# Exploring a nanobody interface with a Kutzneria homeodomain-like domain protein

Target, a homeodomain-like domain protein from Kutzneria (possibly a single domain of it): MAPTAVRPPAGAWEEHAIRSLADGVGANAWARRAQLVMAAWRGDSVASIASDAGLTPHTVKRWLTMFDEQGVPGLMAQPGSGRRSRVSDGDRDRIVAVARKGRWTLESLTEAVRAEGIDLGAGQLRRILIAAGVNWR

Starting binder, a 118-residue nanobody: QVQLVESGGGLVQAGGSLRLSCAASGSTSSIFNMGWYRQAPGKQRDFLAVILVIGITNYADSVKGRFTISRDNAKNTAYLQMNSLKVEDTAVYYCAANTRRNPLLLYWGQGTQVTVSS

Modelled complex:
Amino acid sequence: MAPTAVRPPAGAWEEHAIRSLADGVGANAWARRAQLVMAAWRGDSVASIASDAGLTPHTVKRWLTMFDEQGVPGLMAQPGSGRRSRVSDGDRDRIVAVARKGRWTLESLTEAVRAEGIDLGAGQLRRILIAAGVNWR
Amino acid sequence: QVQLVESGGGLVQAGGSLRLSCAASGSTSSIFNMGWYRQAPGKQRDFLAVILVIGITNYADSVKGRFTISRDNAKNTAYLQMNSLKVEDTAVYYCAANTRRNPLLLYWGQGTQVTVSS
């Protein structure tokens, strides 16, 4: 058996966290990244993973390295997280819906909103929530 | 530096329910994932459930359908609702959490005893 392209799980909690993300519930982009880790744990090569995922080997290696170094949080980091993206009216409604599901810090709510596929920073999120009159705390 | 304090343990009859709480304090702004483990006498500490900061959950097969993990991120608190308790659920229950800054390091609570009598 060839060595895996990524470290083994640090423990059961990490294995279950990755499996939960990889199942795709509530997290499209993060589900795909978790699936790369799952494939590597099964012994698939970087080249095979890249081909199956429609990604370059460089991109796959980058995400596996992020997992090696930072675990699950590394897979949930978004390139250009400080970049402000345009947020549609439909996106604003979804943001409000997510905020009302629980009590949040601004940081944790930003992560949850990004899991819905809406790319925004914490500052932009705060402005949207204030404009909508939503108390997320 | 994060402190975790469990509460809600106790004695309960089989078939009953308990709700455990785990309150985090200290440098809590970076808490990422939270979870629950248990340790029965003479056994290793077993994983039960994890909840990600975004609310996604996963469970060990042994407790699926009976236990529910949830969290209140504003309070930095995780909960474990335990239903249909069995004598074999008797254990010390531990809360665990990691942080974004040190994601491979788990912080642990002191544990809370749960005893299920027949």
């Amino acid at each position: 058996m060839a060595p895996t392209a990524v470290r083994p799980p640090a423990g059961a909690w990490e294995e279950h966290a990755i499996r939960s993300l990889a199942d795709g519930v509530g997290a499209n982009a993060w589900a795909r990244r978790a699936q790369l880790v799952m494939a590597a744990w099964r012994g698939d090569s970087v080249a095979s993973i890249a081909s199956d995922a429609g990604l370059t080997p460089h991109t796959v290696k980058r995400w596996l390295t992020m997992f090696d170094e930072q675990g699950v949080p590394g897979l949930m980091a978004q390139p250009g997280s400080g970049r402000r993206s345009r947020v549609s009216d439909g996106d604003r409604d979804r943001i409000v819906a997510v905020a009302r599901k629980g009590r949040w810090t601004l940081e944790s709510l930003t992560e949850a909103v990004r899991a819905e596929g809406i790319d925004l920073g914490a500052g932009q999120l705060r402005r949207i929530l204030i404009a909508a009159g939503v108390n997320w705390r | 530096q994060v402190q975790l304090v469990e509460s809600g343990g106790g004695l309960v009859q089989a078939g009953g329910s308990l709700r455990l709480s785990c309150a985090a304090s200290g440098s809590t702004s970076s808490i990422f994932n939270m979870g629950w483990y248990r340790q029965a006498p003479g056994k290793q500490r077993d994983f039960l459930a994890v909840i990600l900061v975004i609310g996604i959950t996963n469970y060990a097969d042994s407790v699926k359908g009976r236990f529910t993990i949830s969290r209140d991120n504003a309070k930095n608190t995780a909960y474990l609702q335990m239903n249909s308790l069995k004598v074999e659920d008797t254990a010390v229950y531990y809360c665990a959490a990691n942080t974004r800054r040190n994601p491979l390091l788990l912080y642990w609570g002191q544990g809370t005893q749960v005893t299920v009598s027949s």

The site was mostly helical. It included target Trp13, His16, Ala17, Ser20 and Leu21, along with a nonpolar patch formed by Val72, Pro73 and Met76. The starting pose also reached target Arg103, Ser108 and Glu111.

All structures and binding effects here were inferred by computation, not observed experimentally. Numbering is sequential along each chain rather than by an antibody scheme, and every change was in the binder.

## 1. p.Phe32Val

Binder Phe32, in CDR1, rested against target Val72, Pro73 and Met76. In silico, p.Phe32Val lowered affinity relative to the starting design. No reliable pose emerged, but valine was probably too short to cover that patch.

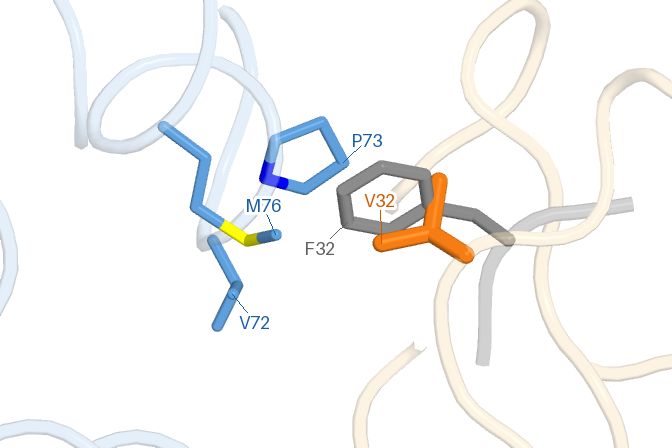
The p.Phe32Val change, with the old side chain gray, the new one orange, and target Val72, Pro73 and Met76 blue. Throughout, dashed lines are the polar contacts of just the one model drawn; only those that persist from model to model count as bonds in the text.

## 2. p.Val53Pro

In CDR2, binder Val53 touched target Ser108. The p.Val53Pro mutant was predicted to bind less strongly than the start. Its placement was uncertain, though proline's restricted backbone may have distorted the loop.

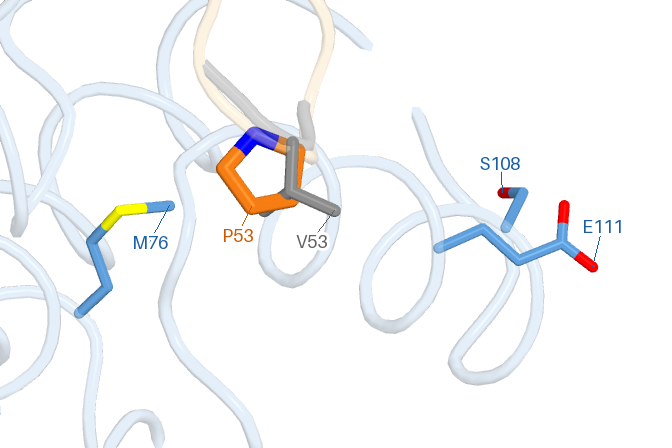
The p.Val53Pro change with target Met76, Ser108 and Glu111.

## 3. p.Pro103Ile + p.Leu104Met + p.Leu106Met

In CDR3, Pro103 contacted target Gln70 and Pro73, Leu104 met target Arg7, and Leu106 lay against target Trp13. When all three were replaced, predicted binding declined, leaving the start as the current lead. There was no dependable pose, and no single change could be blamed.

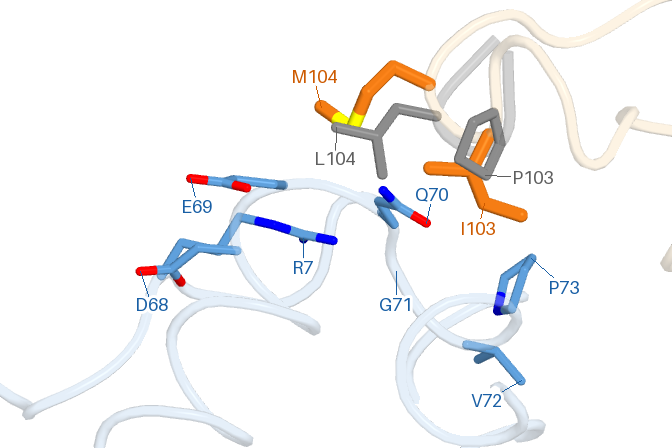
The p.Pro103Ile + p.Leu104Met changes overlaid on the earlier pose, with target Arg7, Gln70 and Pro73.

## 4. p.Asn33Ser

Binder Asn33, in CDR1, only grazed target Trp13 and Val72. In silico, the p.Asn33Ser mutant's affinity improved, and it became the current lead.

Ser33 both packed against target Trp13 and hydrogen-bonded to it, suggesting that a smaller polar group fitted better beside the indole ring. Elsewhere, binder Asp72 and Asn73 let go of target Arg103, and binder Asn98 left target Trp13.

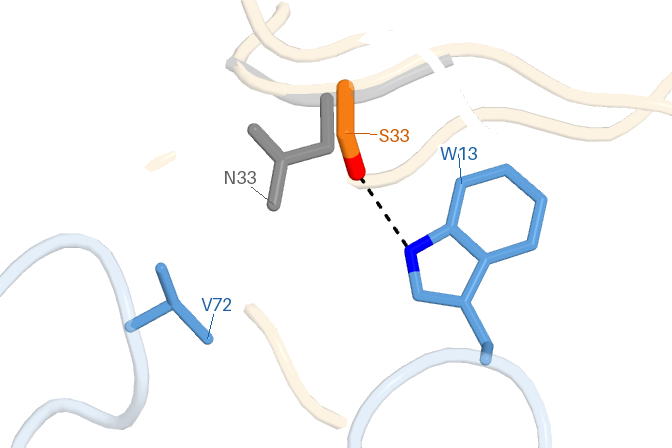
The p.Asn33Ser change with target Trp13 and Val72.

## 5. p.Thr57Ser

In the current lead, CDR2's Thr57 had only marginal contact with target Ser20. Once the binder acquired p.Thr57Ser, the complex was predicted to be far more stable, and the change was kept.

Ser57 was just as peripheral, so its own contacts did not explain the gain. A small resettling may have helped: binder Ile54 traded target Glu111 and Ala112 for Met76, binder Asn58 gained target Arg19, and binder Val53 left target Ser108.

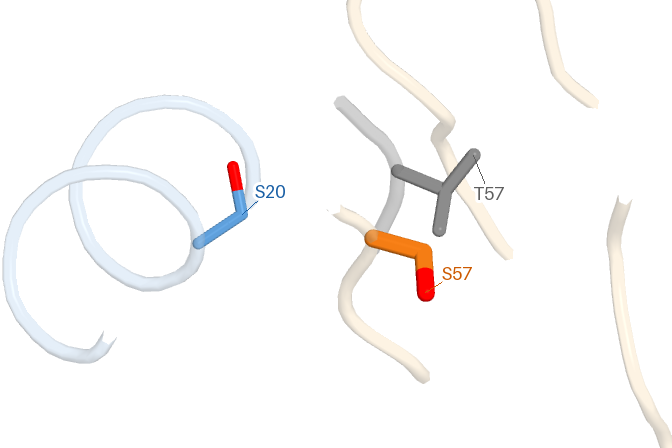
The p.Thr57Ser change with target Ser20.

## 6. p.Ser30Gly + p.Ile31Leu + p.Ile56Ala

Binder Ser30 and Ile31 had no consistent partners, while Ile56 leaned on target Ser20 and Leu21. In silico, the combination raised affinity, and this mutant became the current lead.

The pose shifted, with Ala56 retaining only target Ser20 and neither Gly30 nor Leu31 making lasting contact. Less bulk at position 56 may have eased the fit, but the changes were never separated.

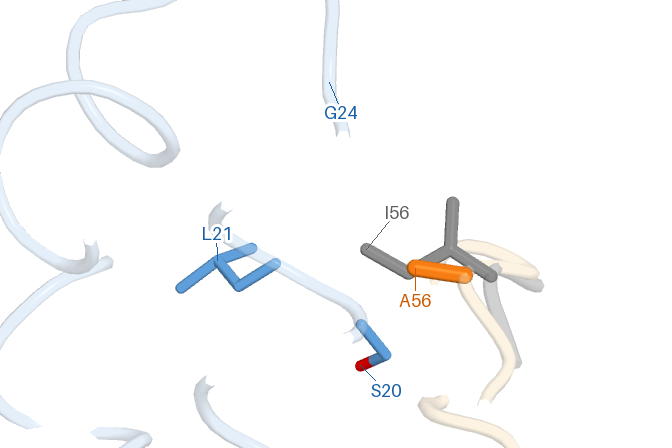
The p.Ile56Ala change with target Ser20, Leu21 and Gly24.

## 7. p.Ser33Pro

Binder Ser33 held target Trp13 through packing and a hydrogen bond. The p.Ser33Pro mutant was predicted to bind far less strongly than the current lead.

Proline kept the packing but lost the bond. Despite some new contacts elsewhere, binder Phe32 lost target Val72 and Pro73, and binder Leu52 lost target Ala17. Both the missing hydroxyl and a disturbed CDR1 may have contributed.

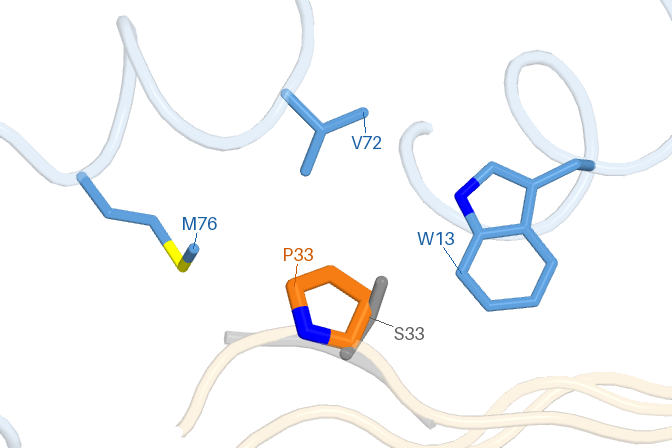
The p.Ser33Pro change with target Trp13, Val72 and Met76, the old binder overlaid on the new pose.

## 8. p.Met34Val + p.Asn58Tyr + p.Ala96Met

Binder Met34 brushed target Trp13, and binder Ala96 sat against it. Binder Asn58 hydrogen-bonded to target His16 and contacted His16, Arg19 and Ser20. When the three changes entered the current lead, predicted binding declined sharply.

No trustworthy pose resulted. Crowding by tyrosine or methionine was plausible, but neither was tested alone.

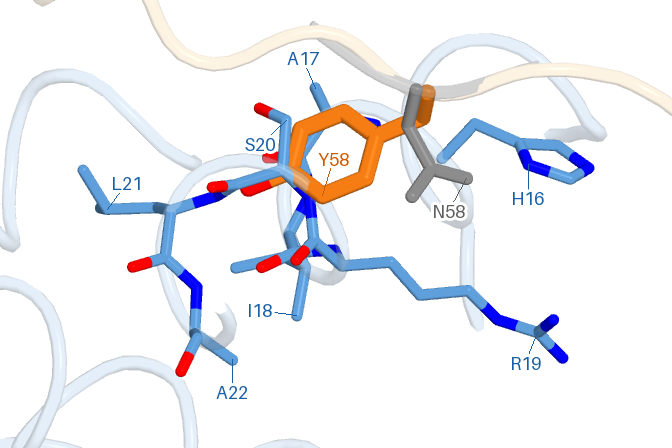
The p.Asn58Tyr change overlaid on the earlier pose, with target His16, Arg19 and Ser20.

## 9. p.Ser33Phe

This change put an aromatic ring in place of the binder hydroxyl beside target Trp13. In silico, the mutant's affinity fell far below the current lead's.

Phe33 touched target Trp13 without a hydrogen bond. Binder Val50 and Ala96 lost that tryptophan, although binder Tyr37 gained a bond to its backbone. The bulky ring probably disrupted the surrounding fit.

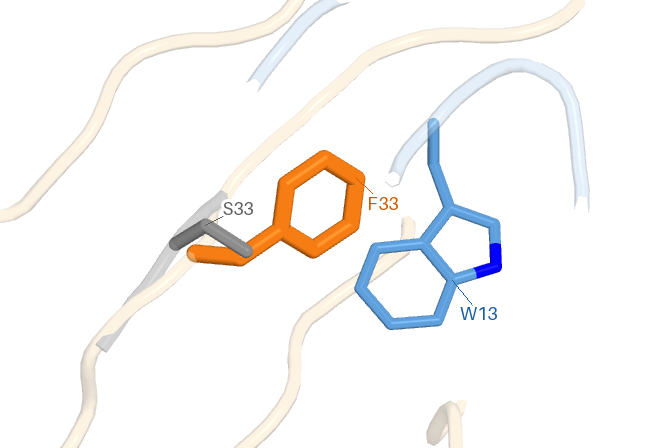
The p.Ser33Phe change with target Trp13, the old binder overlaid on the new pose.

## 10. p.Leu52Ser + p.Ala56Leu + p.Asn58Arg

In CDR2, Leu52 covered target Ala17 and Leu21, Ala56 met target Ser20, and Asn58 engaged target His16, Arg19 and Ser20. With all three replaced, the complex was predicted to be far less stable.

The mutant could not be placed reliably. Lost nonpolar packing, added bulk or a positive charge near target Arg19 could each have hurt.

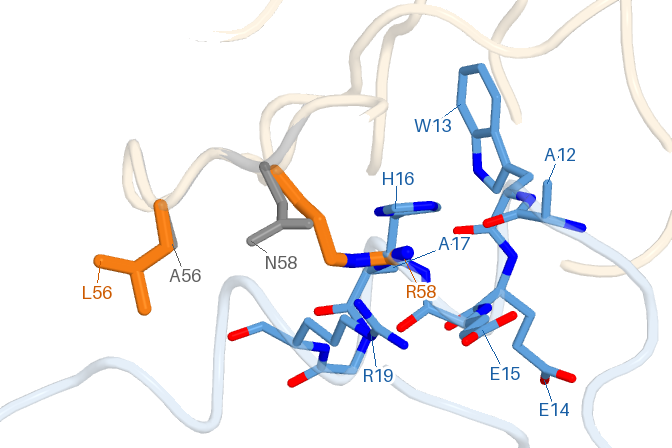
The p.Ala56Leu + p.Asn58Arg changes overlaid on the earlier pose, with target His16, Ala17 and Arg19.

## 11. p.Phe32Trp

Binder Phe32 still spanned target Val72, Pro73 and Met76. In silico, p.Phe32Trp lowered affinity. Tryptophan kept target Pro73 and Met76 but exchanged Val72 for Trp30, suggesting that the larger ring sat off-centre on the patch.

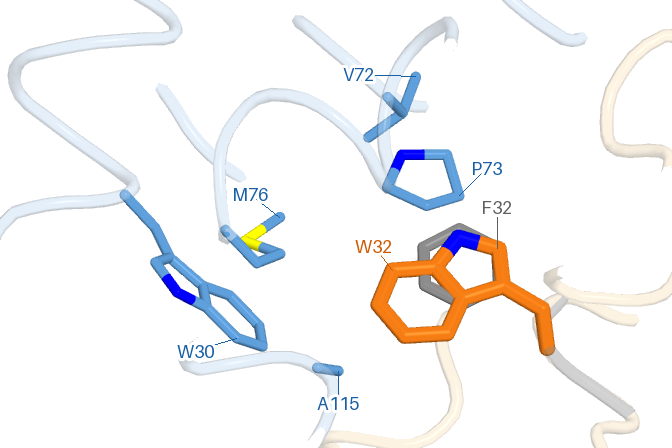
The p.Phe32Trp change with target Trp30, Val72, Pro73 and Met76, the old binder overlaid on the new pose.

## 12. p.Arg100Lys

Binder Arg100, in CDR3, lay against target Pro73. The p.Arg100Lys mutant was predicted to bind about as strongly as the current lead, which kept its arginine. Lysine made the same contact, probably because both side chains offer a long aliphatic stem.

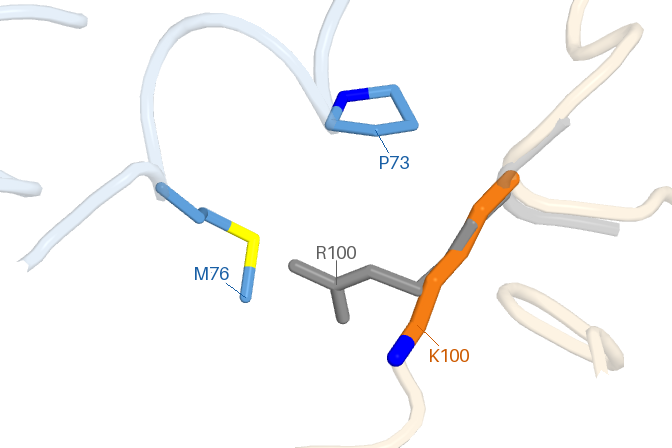
The p.Arg100Lys change with target Pro73 and Met76.

## 13. p.Leu104Pro

Binder Leu104 only skimmed target Arg7, Ala10 and Glu14. When p.Leu104Pro was introduced into the current lead, modelled binding declined.

Pro104 packed against target Ala10 and Glu14, and binder Asn102 gained hydrogen bonds to target Arg7 and the backbones of Asp68 and Glu69. However, binder Pro103 lost target Pro73, so reshaping CDR3 may have cost more than the new contacts returned.

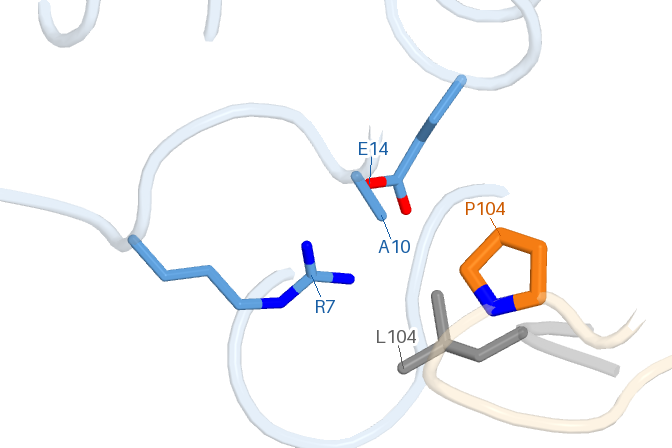
The p.Leu104Pro change with target Arg7, Ala10 and Glu14.

## 14. p.Phe32Ile

Here a branched aliphatic side chain replaced the binder ring covering target Val72, Pro73 and Met76. With p.Phe32Ile, the complex was expected to be far less stable.

Ile32 touched target Pro73 and Glu111 only. New contacts elsewhere, including a salt bridge from binder Arg100 to target Glu111, apparently could not compensate for the uncovered patch.

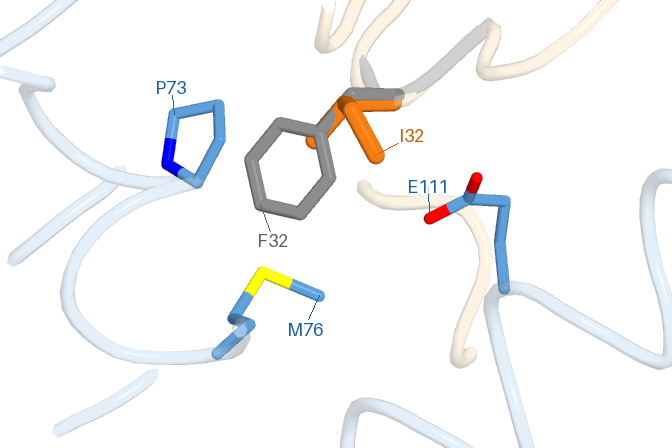
The p.Phe32Ile change with target Pro73, Met76 and Glu111, the old binder overlaid on the new pose.

## 15. p.Phe32Met

Methionine offered a flexible alternative to binder Phe32 against target Val72, Pro73 and Met76. In silico, p.Phe32Met reduced affinity.

Met32 lost target Met76, while binder Gly30, Asn73 and Ala74 picked up target Glu107, Ser108 and Arg103, respectively. A slender chain probably covered the patch less well than a ring.

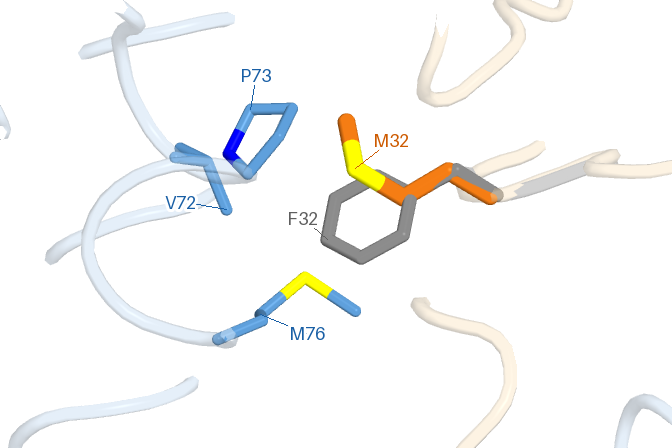
The p.Phe32Met change with target Val72, Pro73 and Met76, the old binder overlaid on the new pose.

## 16. p.Phe32Ser + p.Tyr59Pro + p.Leu106Ala

Binder Phe32 occupied the same patch, Tyr59 lightly touched target His16, and Leu106 rested on target Trp13. This triple mutant was predicted to bind far less strongly than the current lead.

Ser32 kept only target Pro73, Ala106 had no stable partner, and binder Asn58 lost target Arg19. Pro59's backbone gained a hydrogen bond to target His16. Reduced nonpolar packing was a likely cause, though the individual effects were unresolved.

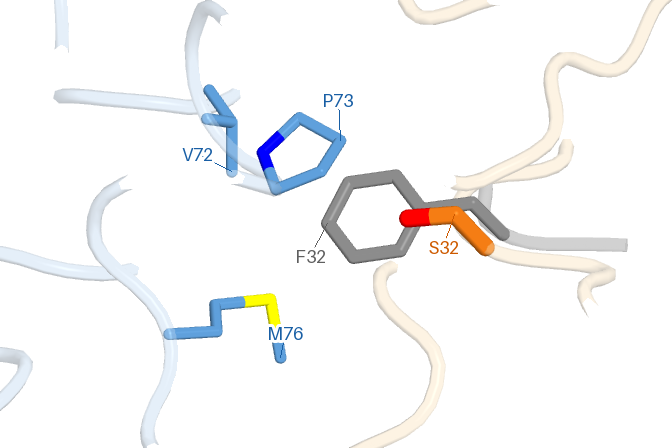
The p.Phe32Ser change with target Val72, Pro73 and Met76.

## 17. p.Phe32Leu

Leucine preserved the nonpolar character of binder Phe32 beside target Val72, Pro73 and Met76. When it was introduced into the current lead, predicted binding declined steeply. Leu32 touched the same residues, so contacts alone did not explain the loss; a flat ring may have matched the surface more closely.

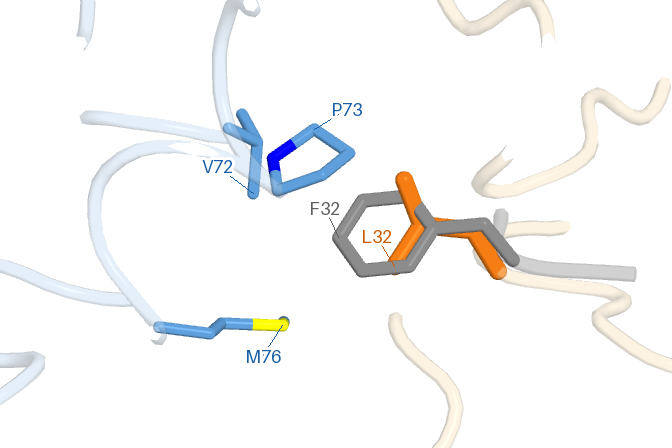
The p.Phe32Leu change with target Val72, Pro73 and Met76.

## The best design and what the target wants

Mutant 6 was the best overall, carrying p.Ser30Gly + p.Ile31Leu + p.Asn33Ser + p.Ile56Ala + p.Thr57Ser. Its interface was modelled with confidence, and its predicted binding far exceeded that of the start.

Final sequence: QVQLVESGGGLVQAGGSLRLSCAASGSTSGLFSMGWYRQAPGKQRDFLAVILVIGASNYADSVKGRFTISRDNAKNTAYLQMNSLKVEDTAVYYCAANTRRNPLLLYWGQGTQVTVSS

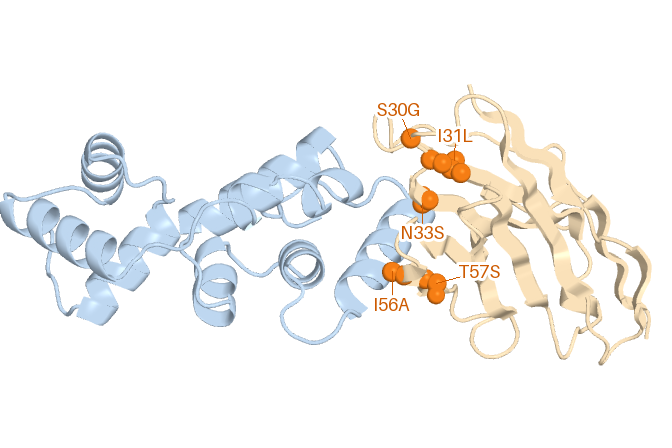
The final complex, with the target pale blue, the binder pale orange and side chains that differ from the start as orange spheres.

The predictions favored phenylalanine at binder position 32, covering target Val72, Pro73 and Met76; every replacement tried fared worse. Beside target Trp13, they favored a small hydrogen-bonding serine at binder position 33, with binder Tyr37, Phe47, Val50, Ala96 and Leu106 supplying nonpolar packing.

Along target His16 to Leu21, the preferred CDR2 combined nonpolar Leu52, small Ala56, Ser57 and hydrogen-bonding Asn58, although only Ser57 was tested in isolation. Binder position 100 accepted either arginine or lysine.

The predictions disfavored proline at binder positions 33, 53 and 104, a bulky ring at 33, and the combinations that enlarged 58. Extra contacts at the edges did not rescue mutants that loosened their hold on target Trp13 or the patch around Pro73.